# A minibinder against isopentenyl-diphosphate delta-isomerase

The starting design was a helical minibinder of 88 residues, lying against strands, loops and helices of isopentenyl-diphosphate delta-isomerase from *Leadbetterella byssophila*.

Target: MIPLVDEEGTVRGFAEKMEVHRKGLLHLAFSVLIFNEEGEMLIHKRADEKYHSAGLWTNACCGHPYPEESLIQAAERRLEEEMGFKCELSPAFQFTYQTVLENGLIENEVDQVFVGTFNGLISPDPTEVSAYKWIPLDALLEQVKDEPNRFTFWFKKILSHQYGSHGQ

Starting design: MDEEARKVIEIIMGFEEEEVEKPPLLNGYWLMNYQAMLRKIAKKTGDEKLLESAEELKAIIKEFIEAKNGDVKELLEQVRGVLRRYMQ

Modelled complex:
């Protein structure tokens, strides 16, 4: 069950994950950006078994809160589940986006972005993550510009929001 | 000065108009990326003054990130001060 929200981000109900994405219902989501002390961002390649955006590179983790779960509780839970670590997370910004995914499903999300620092060992769940790396921000922005089809839609939106113009 | 370093410094110096509206912590991490680029360039070129400046930037930016509620304008003034001293 995924929390449905109004335009202000207030929870108004719940629906099953597939129904939400098939109908494009406005729902609550989170994304987590993780940096090391050198300012490199942790990115991961989504596993081939994912329902959508399989094999694409994206931020450290993302997902939806359970009913009764706060956004930060959900972000901390999913970070540990997907990437194998905990760290302190801080809210950064929130945005709303709508897009049609490659399999015809629809994302229509109020997405809360969290940020954290971590310098330890990454232990990803191989059913969720097929590869990961730490990447300098300038190199990431250049790769997104040159090969945008390798990255998830929401990750490109996050990067555009915060870093709009690379190297200017 | 090295041309690549000049470009990075110009990016940092031009932060103000666009960065005021961005989330403060993400500004800190973005600046950390640029100081790391300057440190890499300094090592490659043997520019010891630039290396010292990059390490000073790292300390300033790390403190801002750890504080979580710092003022981005104050951060930028500190960062620019370090870079102005380098460029003298």
């Amino acid at each position: 069950m995924i929390p449905l929200v109004d335009e202000e981000g207030t929870v108004r109900g719940f629906a099953e994950k597939m129904e939400v994405h098939r109908k494009g219902l406005l729902h609550l989501a989170f994304s987590v950006l993780i940096f090391n002390e050198e300012g490199e961002m942790l990115i991961h390649k989504r596993a081939d078994e994912k329902y959508h955006s399989a094999g694409l590179w994206t931020n450290a983790c993302c997902g939806h809160p359970y009913p009764e779960e706060s956004l930060i509780q959900a972000a901390e839970r999913r970070l540990e589940e997907e990437m194998g670590f905990k760290c302190e997370l801080s809210p950064a910004f929130q945005f709303t986006y709508q897009t049609v995914l490659e399999n015809g499903l629809i994302e229509n999300e109020v997405d809360q972005v969290f940020v954290g620092t971590f310098n330890g060992l990454i232990s990803p769940d191989p059913t969720e993550v097929s590869a990961y790396k730490w990447i300098p921000l300038d190199a990431l922005l250049e790769q997104v510009k040159d090969e945008p089809n390798r990255f998830t839609f929401w990750f490109k939106k996050i990067l555009s929001h915060q870093y709009g113009s690379h190297g200017q | 000065m090295d041309e690549e370093a000049r470009k990075v410094i110009e990016i940092i110096m031009g932060f103000e108009e666009e960065e005021v509206e961005k989330p403060p912590l993400l500004n800190g991490y973005w600046l950390m990326n640029y100081q790391a680029m300057l440190r890499k360039i300094a090592k490659k070129t043997g520019d010891e003054k630039l290396l010292e400046s990059a390490e000073e930037l790292k300390a300033i930016i790390k403190e801002f990130i750890e504080a979580k509620n710092g003022d981005v304008k104050e951060l930028l003034e500190q960062v620019r001060g370090v870079l102005r001293r380098y460029m003298q």

Every structure and change in binding described here was computed, and none was measured.

The binder's third helix supplied most of the interface. Its L25, L26 and Y29 together covered a hydrophobic patch formed by target F35, F93 and V115, while its W30 rested on target L137 and Y163. Binder R39 and K58 formed salt bridges with target E38. Each mutant was made from the running best, initially this design, and compared with it.

## 1. F15L

Binding to the target after F15L was predicted to be reduced. Neither side chain at this binder loop position made steady contact with the target. Binder K22 lost its hydrogen bond to the backbone of target Q162, suggesting an indirect effect. The starting design was retained.

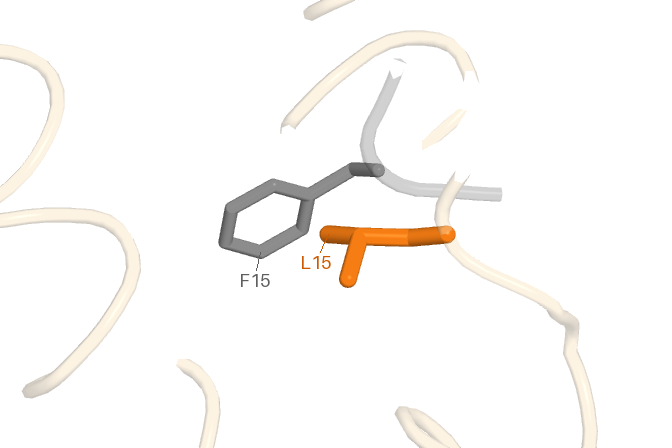
Binder swap F15L, with the old side chain gray and the new one orange; target residues, blue in close-ups, are too distant to appear here. Each close-up shows one of several predicted models, with close polar atoms joined by dashes; the text follows the consensus of the predictions, so the two can differ.

## 2. M37K

Carrying M37K, the binder improved in predicted binding. Methionine in helix 3 had rested against target D138; lysine kept that contact and added a salt bridge, probably benefiting from a long side chain that ends in a complementary charge. Binder E19 also gained a hydrogen bond to target H166. This mutant became the running best.

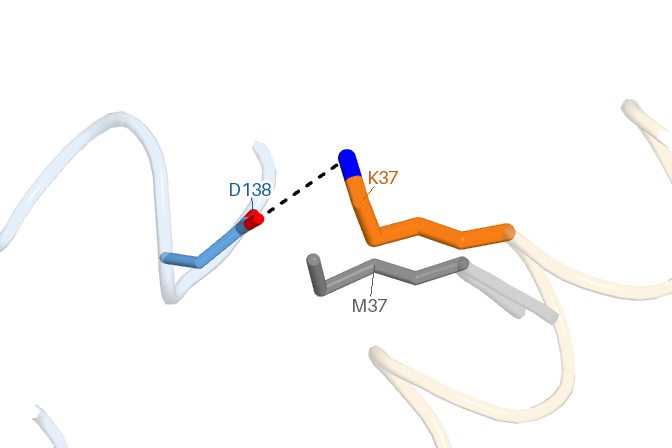
Binder swap M37K beside target D138.

## 3. I65T

With I65T built in, the binder was modelled as a looser partner. Isoleucine in helix 4 had only grazed target T117, and threonine made no steady contact. Binder K37 also lost its packing against target D138, so the smaller, polar residue may have supported the binding helix less well. The swap was dropped.

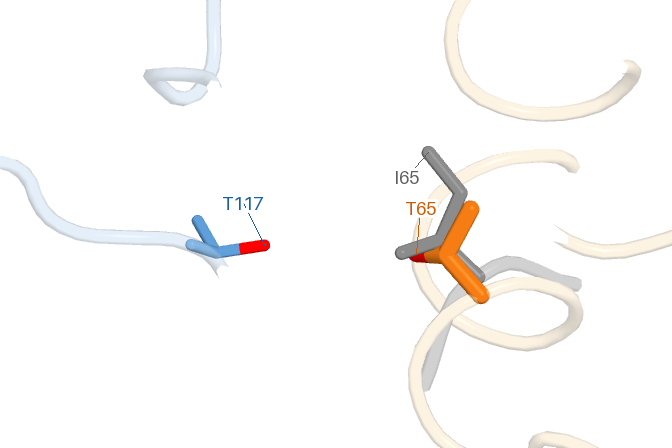
Binder swap I65T with target T117.

## 4. L26F

For L26F, predicted affinity went down. Leucine in helix 3 had nestled among target F35, A92, F93, V115 and Q162. Phenylalanine reached all of these, plus target L33 and Y163. However, binder P23 and K68 lost their packing against target F93 and E88, respectively, and binder N33 lost its hydrogen bond to the backbone of target L137. The larger ring seemingly fitted at the expense of other contacts, and leucine stayed.

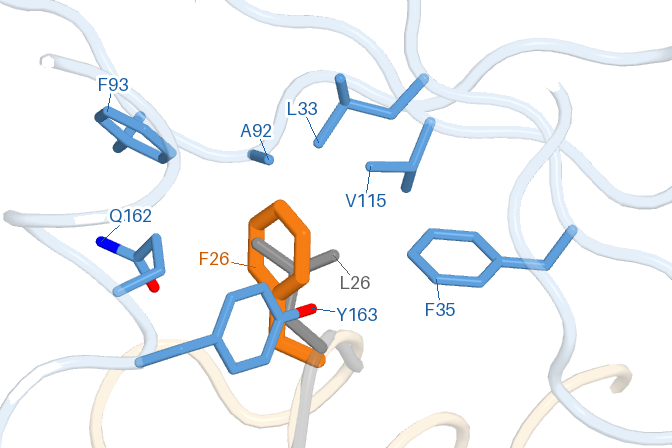
Binder swap L26F among target residues including F35, F93, V115 and Y163.

## 5. Y34F

Next came Y34F; relative to the running best, computed binding remained about the same. Tyrosine in helix 3 had leaned on target D138, which phenylalanine only brushed. A new contact between binder W30 and target L141 may have offset the loss. The swap was not kept.

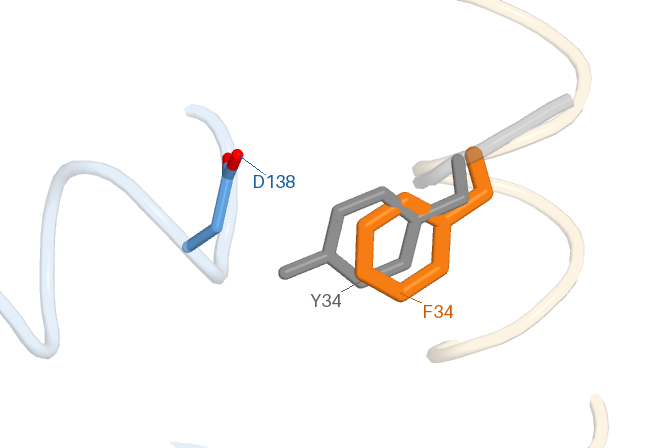
Binder swap Y34F near target D138.

## 6. E19N, K22T and Y29F

Binding after E19N, K22T and Y29F was predicted to be essentially unchanged. In binder helix 2, position 19 exchanged hydrogen bonds to target S165 and H166 for simple contact with S165. Binder position 22 bonded to target S165 in place of the backbone of H161 and Q162.

In helix 3, F29 still covered target F35 and V115 but lacked the hydroxyl to bond with T117. Elsewhere, among other shifts, binder N33 gained a hydrogen bond to the backbone of target G39, and binder K62 lost a salt bridge with target E37. Gains and losses may have cancelled. None of the swaps was carried forward.

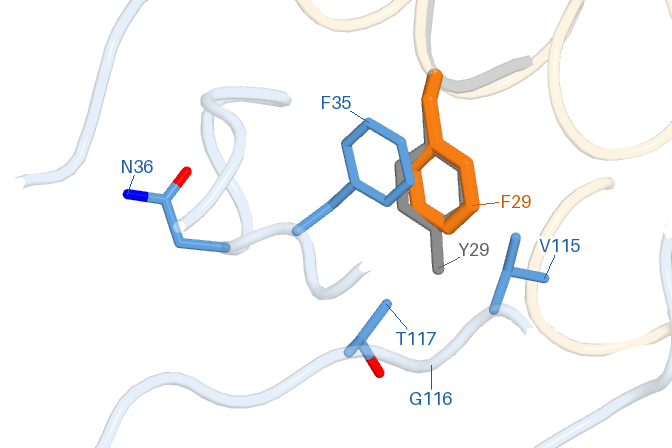
Binder swap Y29F with target residues including F35, V115 and T117.

## 7. L26S

Carrying L26S, the binder was severely impaired in predicted binding. Serine touched target Q162 and hydrogen-bonded to it, but gave up leucine's contacts with target F35, A92, F93 and V115. The polar bond was apparently poor compensation for the lost hydrophobic packing. The running best stood.

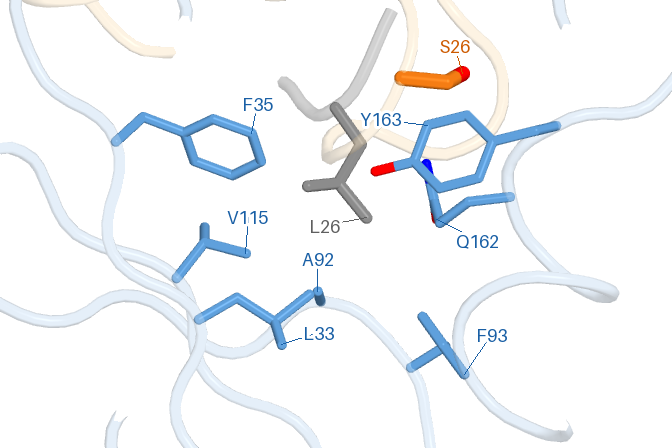
Binder swap L26S facing target F35, F93, V115, Q162 and their neighbors.

## 8. L26Q

With L26Q introduced, the binder was expected to be a far looser partner. Although longer than serine, glutamine likewise retained only target Q162 among leucine's partners. Length alone therefore seemed insufficient, as an amide is costly to bury against nonpolar groups. The swap was discarded.

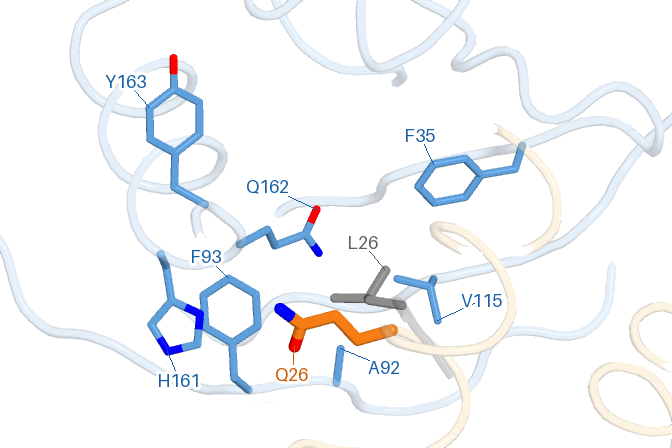
Binder swap L26Q with target residues including F35, F93, V115 and Q162.

## 9. L26R

For L26R, predicted affinity fell sharply. The mutant could not be placed reliably on the target, so arginine's contacts were unknown. A long, charged side chain was presumably ill suited to the hydrophobic site that leucine had filled. Leucine was retained.

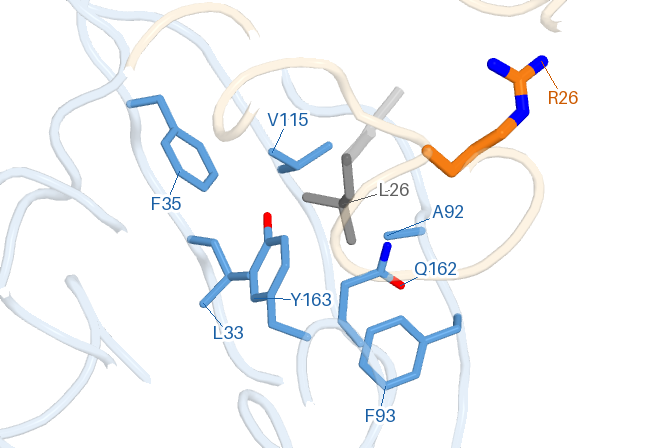
Binder swap L26R, laid onto the earlier design's pose, with target residues including F35, F93 and V115.

## 10. P23L

The next mutant was P23L; relative to the running best, modelled binding improved. Proline in the loop before helix 3 had touched target A92 and F93, whereas leucine touched only F93. Binder W30 left target H166 and gained D138 and L141, while binder E19 and K22 lost hydrogen bonds.

These contacts did not clearly explain the gain, although removing proline's backbone constraint may have let the helix settle differently. P23L joined M37K in the running best.

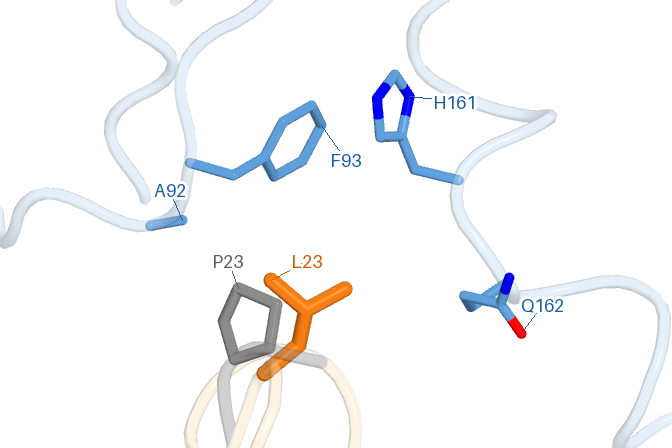
Binder swap P23L near target A92, F93, H161 and Q162.

## 11. F15H, E19F and N27H

Binding after F15H, E19F and N27H was predicted to be reduced. Binder position 19, by then without a steady partner, gained packing against target Q162 and H166. However, binder H15 only skimmed target H166, where phenylalanine had packed, and H27 in helix 3 lost asparagine's hydrogen bond to that residue. Binder W30 also left target D138 and L141. No single swap could be blamed, and all were dropped.

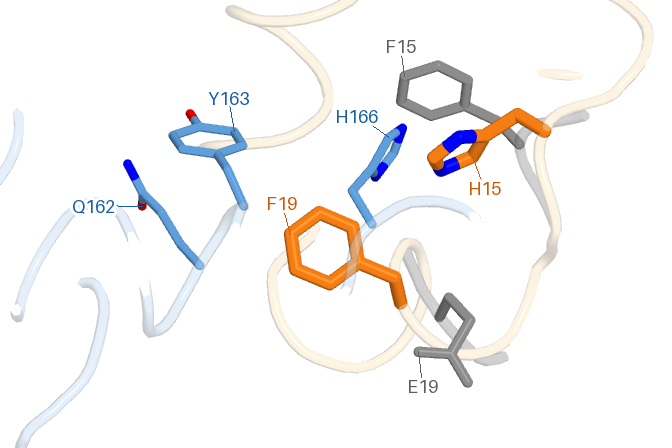
Binder swaps E19F and F15H with target Q162, Y163 and H166.

## 12. A36M

Carrying A36M, the binder was impaired in computed binding. Alanine in helix 3 had scarcely reached target E38; methionine lay against target E38, E40 and P136, while binder L26 lost touch with target A92. A bulky nonpolar group may have shielded the carboxylates from water without offering a countercharge. Alanine stayed.

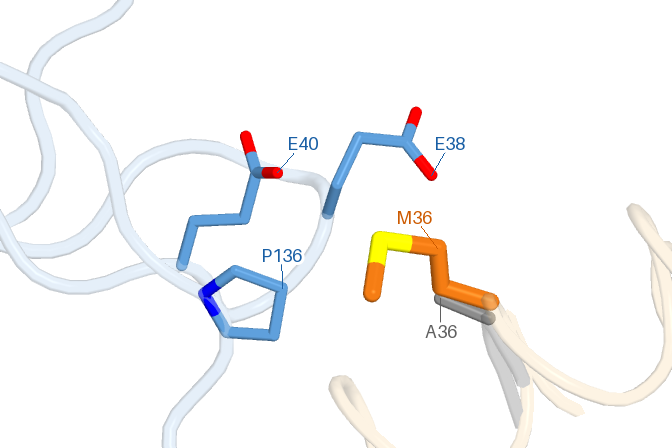
Binder swap A36M beside target E38, E40 and P136.

## 13. K62R

With K62R in place, the binder was modelled as a roughly unchanged partner. Both residues formed a salt bridge from helix 4 to target E37, suggesting that either positive group served. Binder K58 gained a bridge to the same glutamate without evident benefit. Lysine was kept.

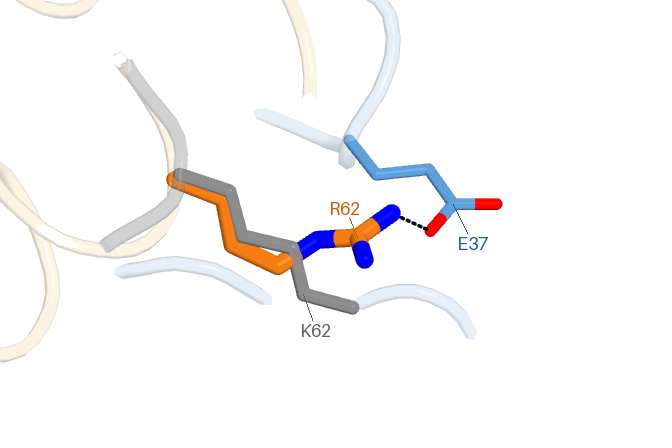
Binder swap K62R opposite target E37.

## 14. L23A, K62L and K68V

For L23A, K62L and K68V together, predicted affinity dropped steeply. Binder A23 no longer reached target F93, and binder L62 touched target E37 but could not form the salt bridge. In a binder loop, V68 lost lysine's glancing contacts with target E88 and S90. Lost packing and lost charge pairing may both have contributed, in unknown shares. The mutant was set aside.

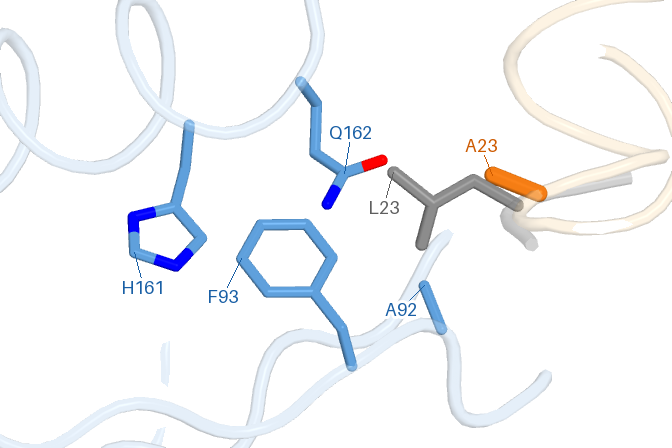
Binder swap L23A with target A92, F93, H161 and Q162.

## 15. F15L, N33H and L75F

Next came F15L, N33H and L75F; relative to the running best, predicted binding improved. In helix 3, asparagine had touched target L137 and bonded to its backbone. Histidine spread across target G39, P136, L137 and D138, and hydrogen-bonded to D138. Binder Y29 gained a hydrogen bond to the backbone of target T117, and binder Y34 gained one to target H166.

Binder L15 rested on target H166, as F15 by then had, and position 75 in helix 5 had no steady target contact before or after. N33H was thus a plausible contributor, but was never tested alone. All three swaps were carried forward, including F15L, which had been unfavorable by itself in the starting design.

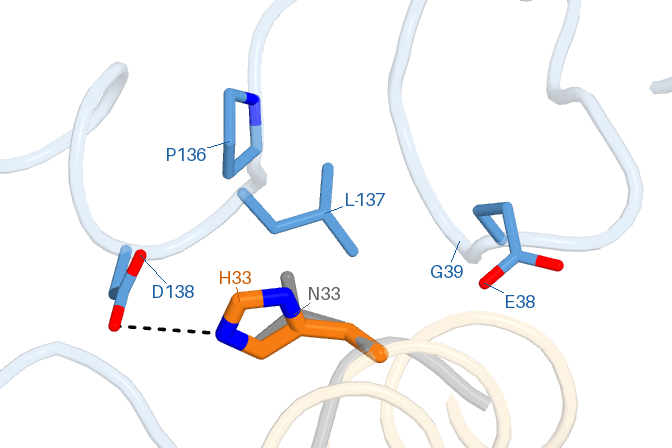
Binder swap N33H among target E38, G39, P136, L137 and D138.

## 16. H33Y

Binding after H33Y was predicted to be reduced. Tyrosine touched the same target residues as histidine and also hydrogen-bonded to target D138, while binder K58 and K68 gained interactions. The contacts did not explain the decline, though the larger ring may have fitted less comfortably. Histidine was retained.

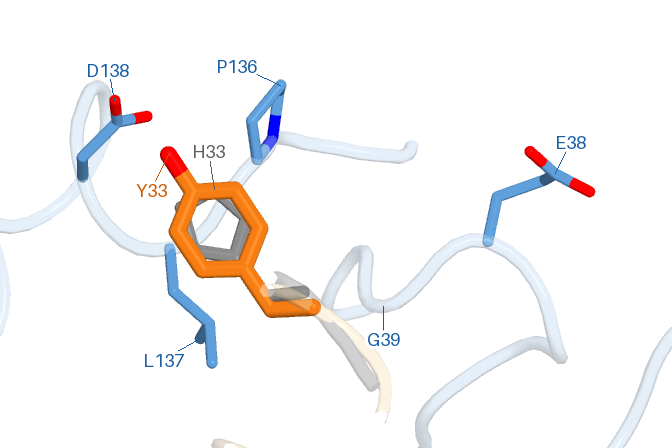
Binder swap H33Y among target E38, G39, P136, L137 and D138.

## The resulting design

The best design overall was mutant 15, which differed from the start by F15L, P23L, N33H, M37K and L75F. Its predicted binding was far better than that of the starting design, and its interface was modelled with confidence.

Final design: MDEEARKVIEIIMGLEEEEVEKLPLLNGYWLMHYQAKLRKIAKKTGDEKLLESAEELKAIIKEFIEAKNGDVKEFLEQVRGVLRRYMQ

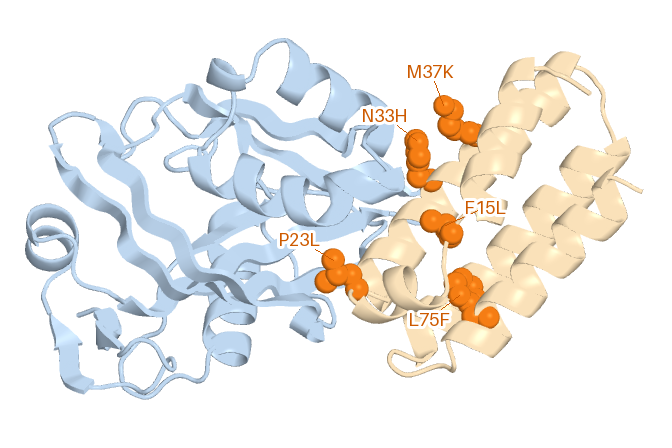
The whole final complex, with the target pale blue, the binder pale orange and the side chains that differ from the start as orange spheres.

## What this target wants from a binder

The predictions favored a helix presenting a hydrophobic face to target F35, F93 and V115. Binder L26 was the clearest requirement: phenylalanine was worse, and serine, glutamine and arginine were far worse. Binder L23, preferred over proline, joined L25 and Y29 in covering this patch, while W30 covered target L137 and L141.

Around that core, the predictions favored positive side chains facing acidic ones. Binder K37 opposite target D138 had the support of a single swap. Binder R39 and K58 paired with target E38, and lysine or arginine at binder position 62 paired with target E37. Histidine was preferred over tyrosine at binder position 33, whereas position 34 tolerated either tyrosine or phenylalanine.

The changes to avoid, by these predictions, were polarity or extra bulk at binder position 26, methionine in place of the small A36, and threonine in place of I65. Larger side chains at positions 26 and 36 reached more of the target yet weakened predicted binding, so added contact alone was a poor guide to fit.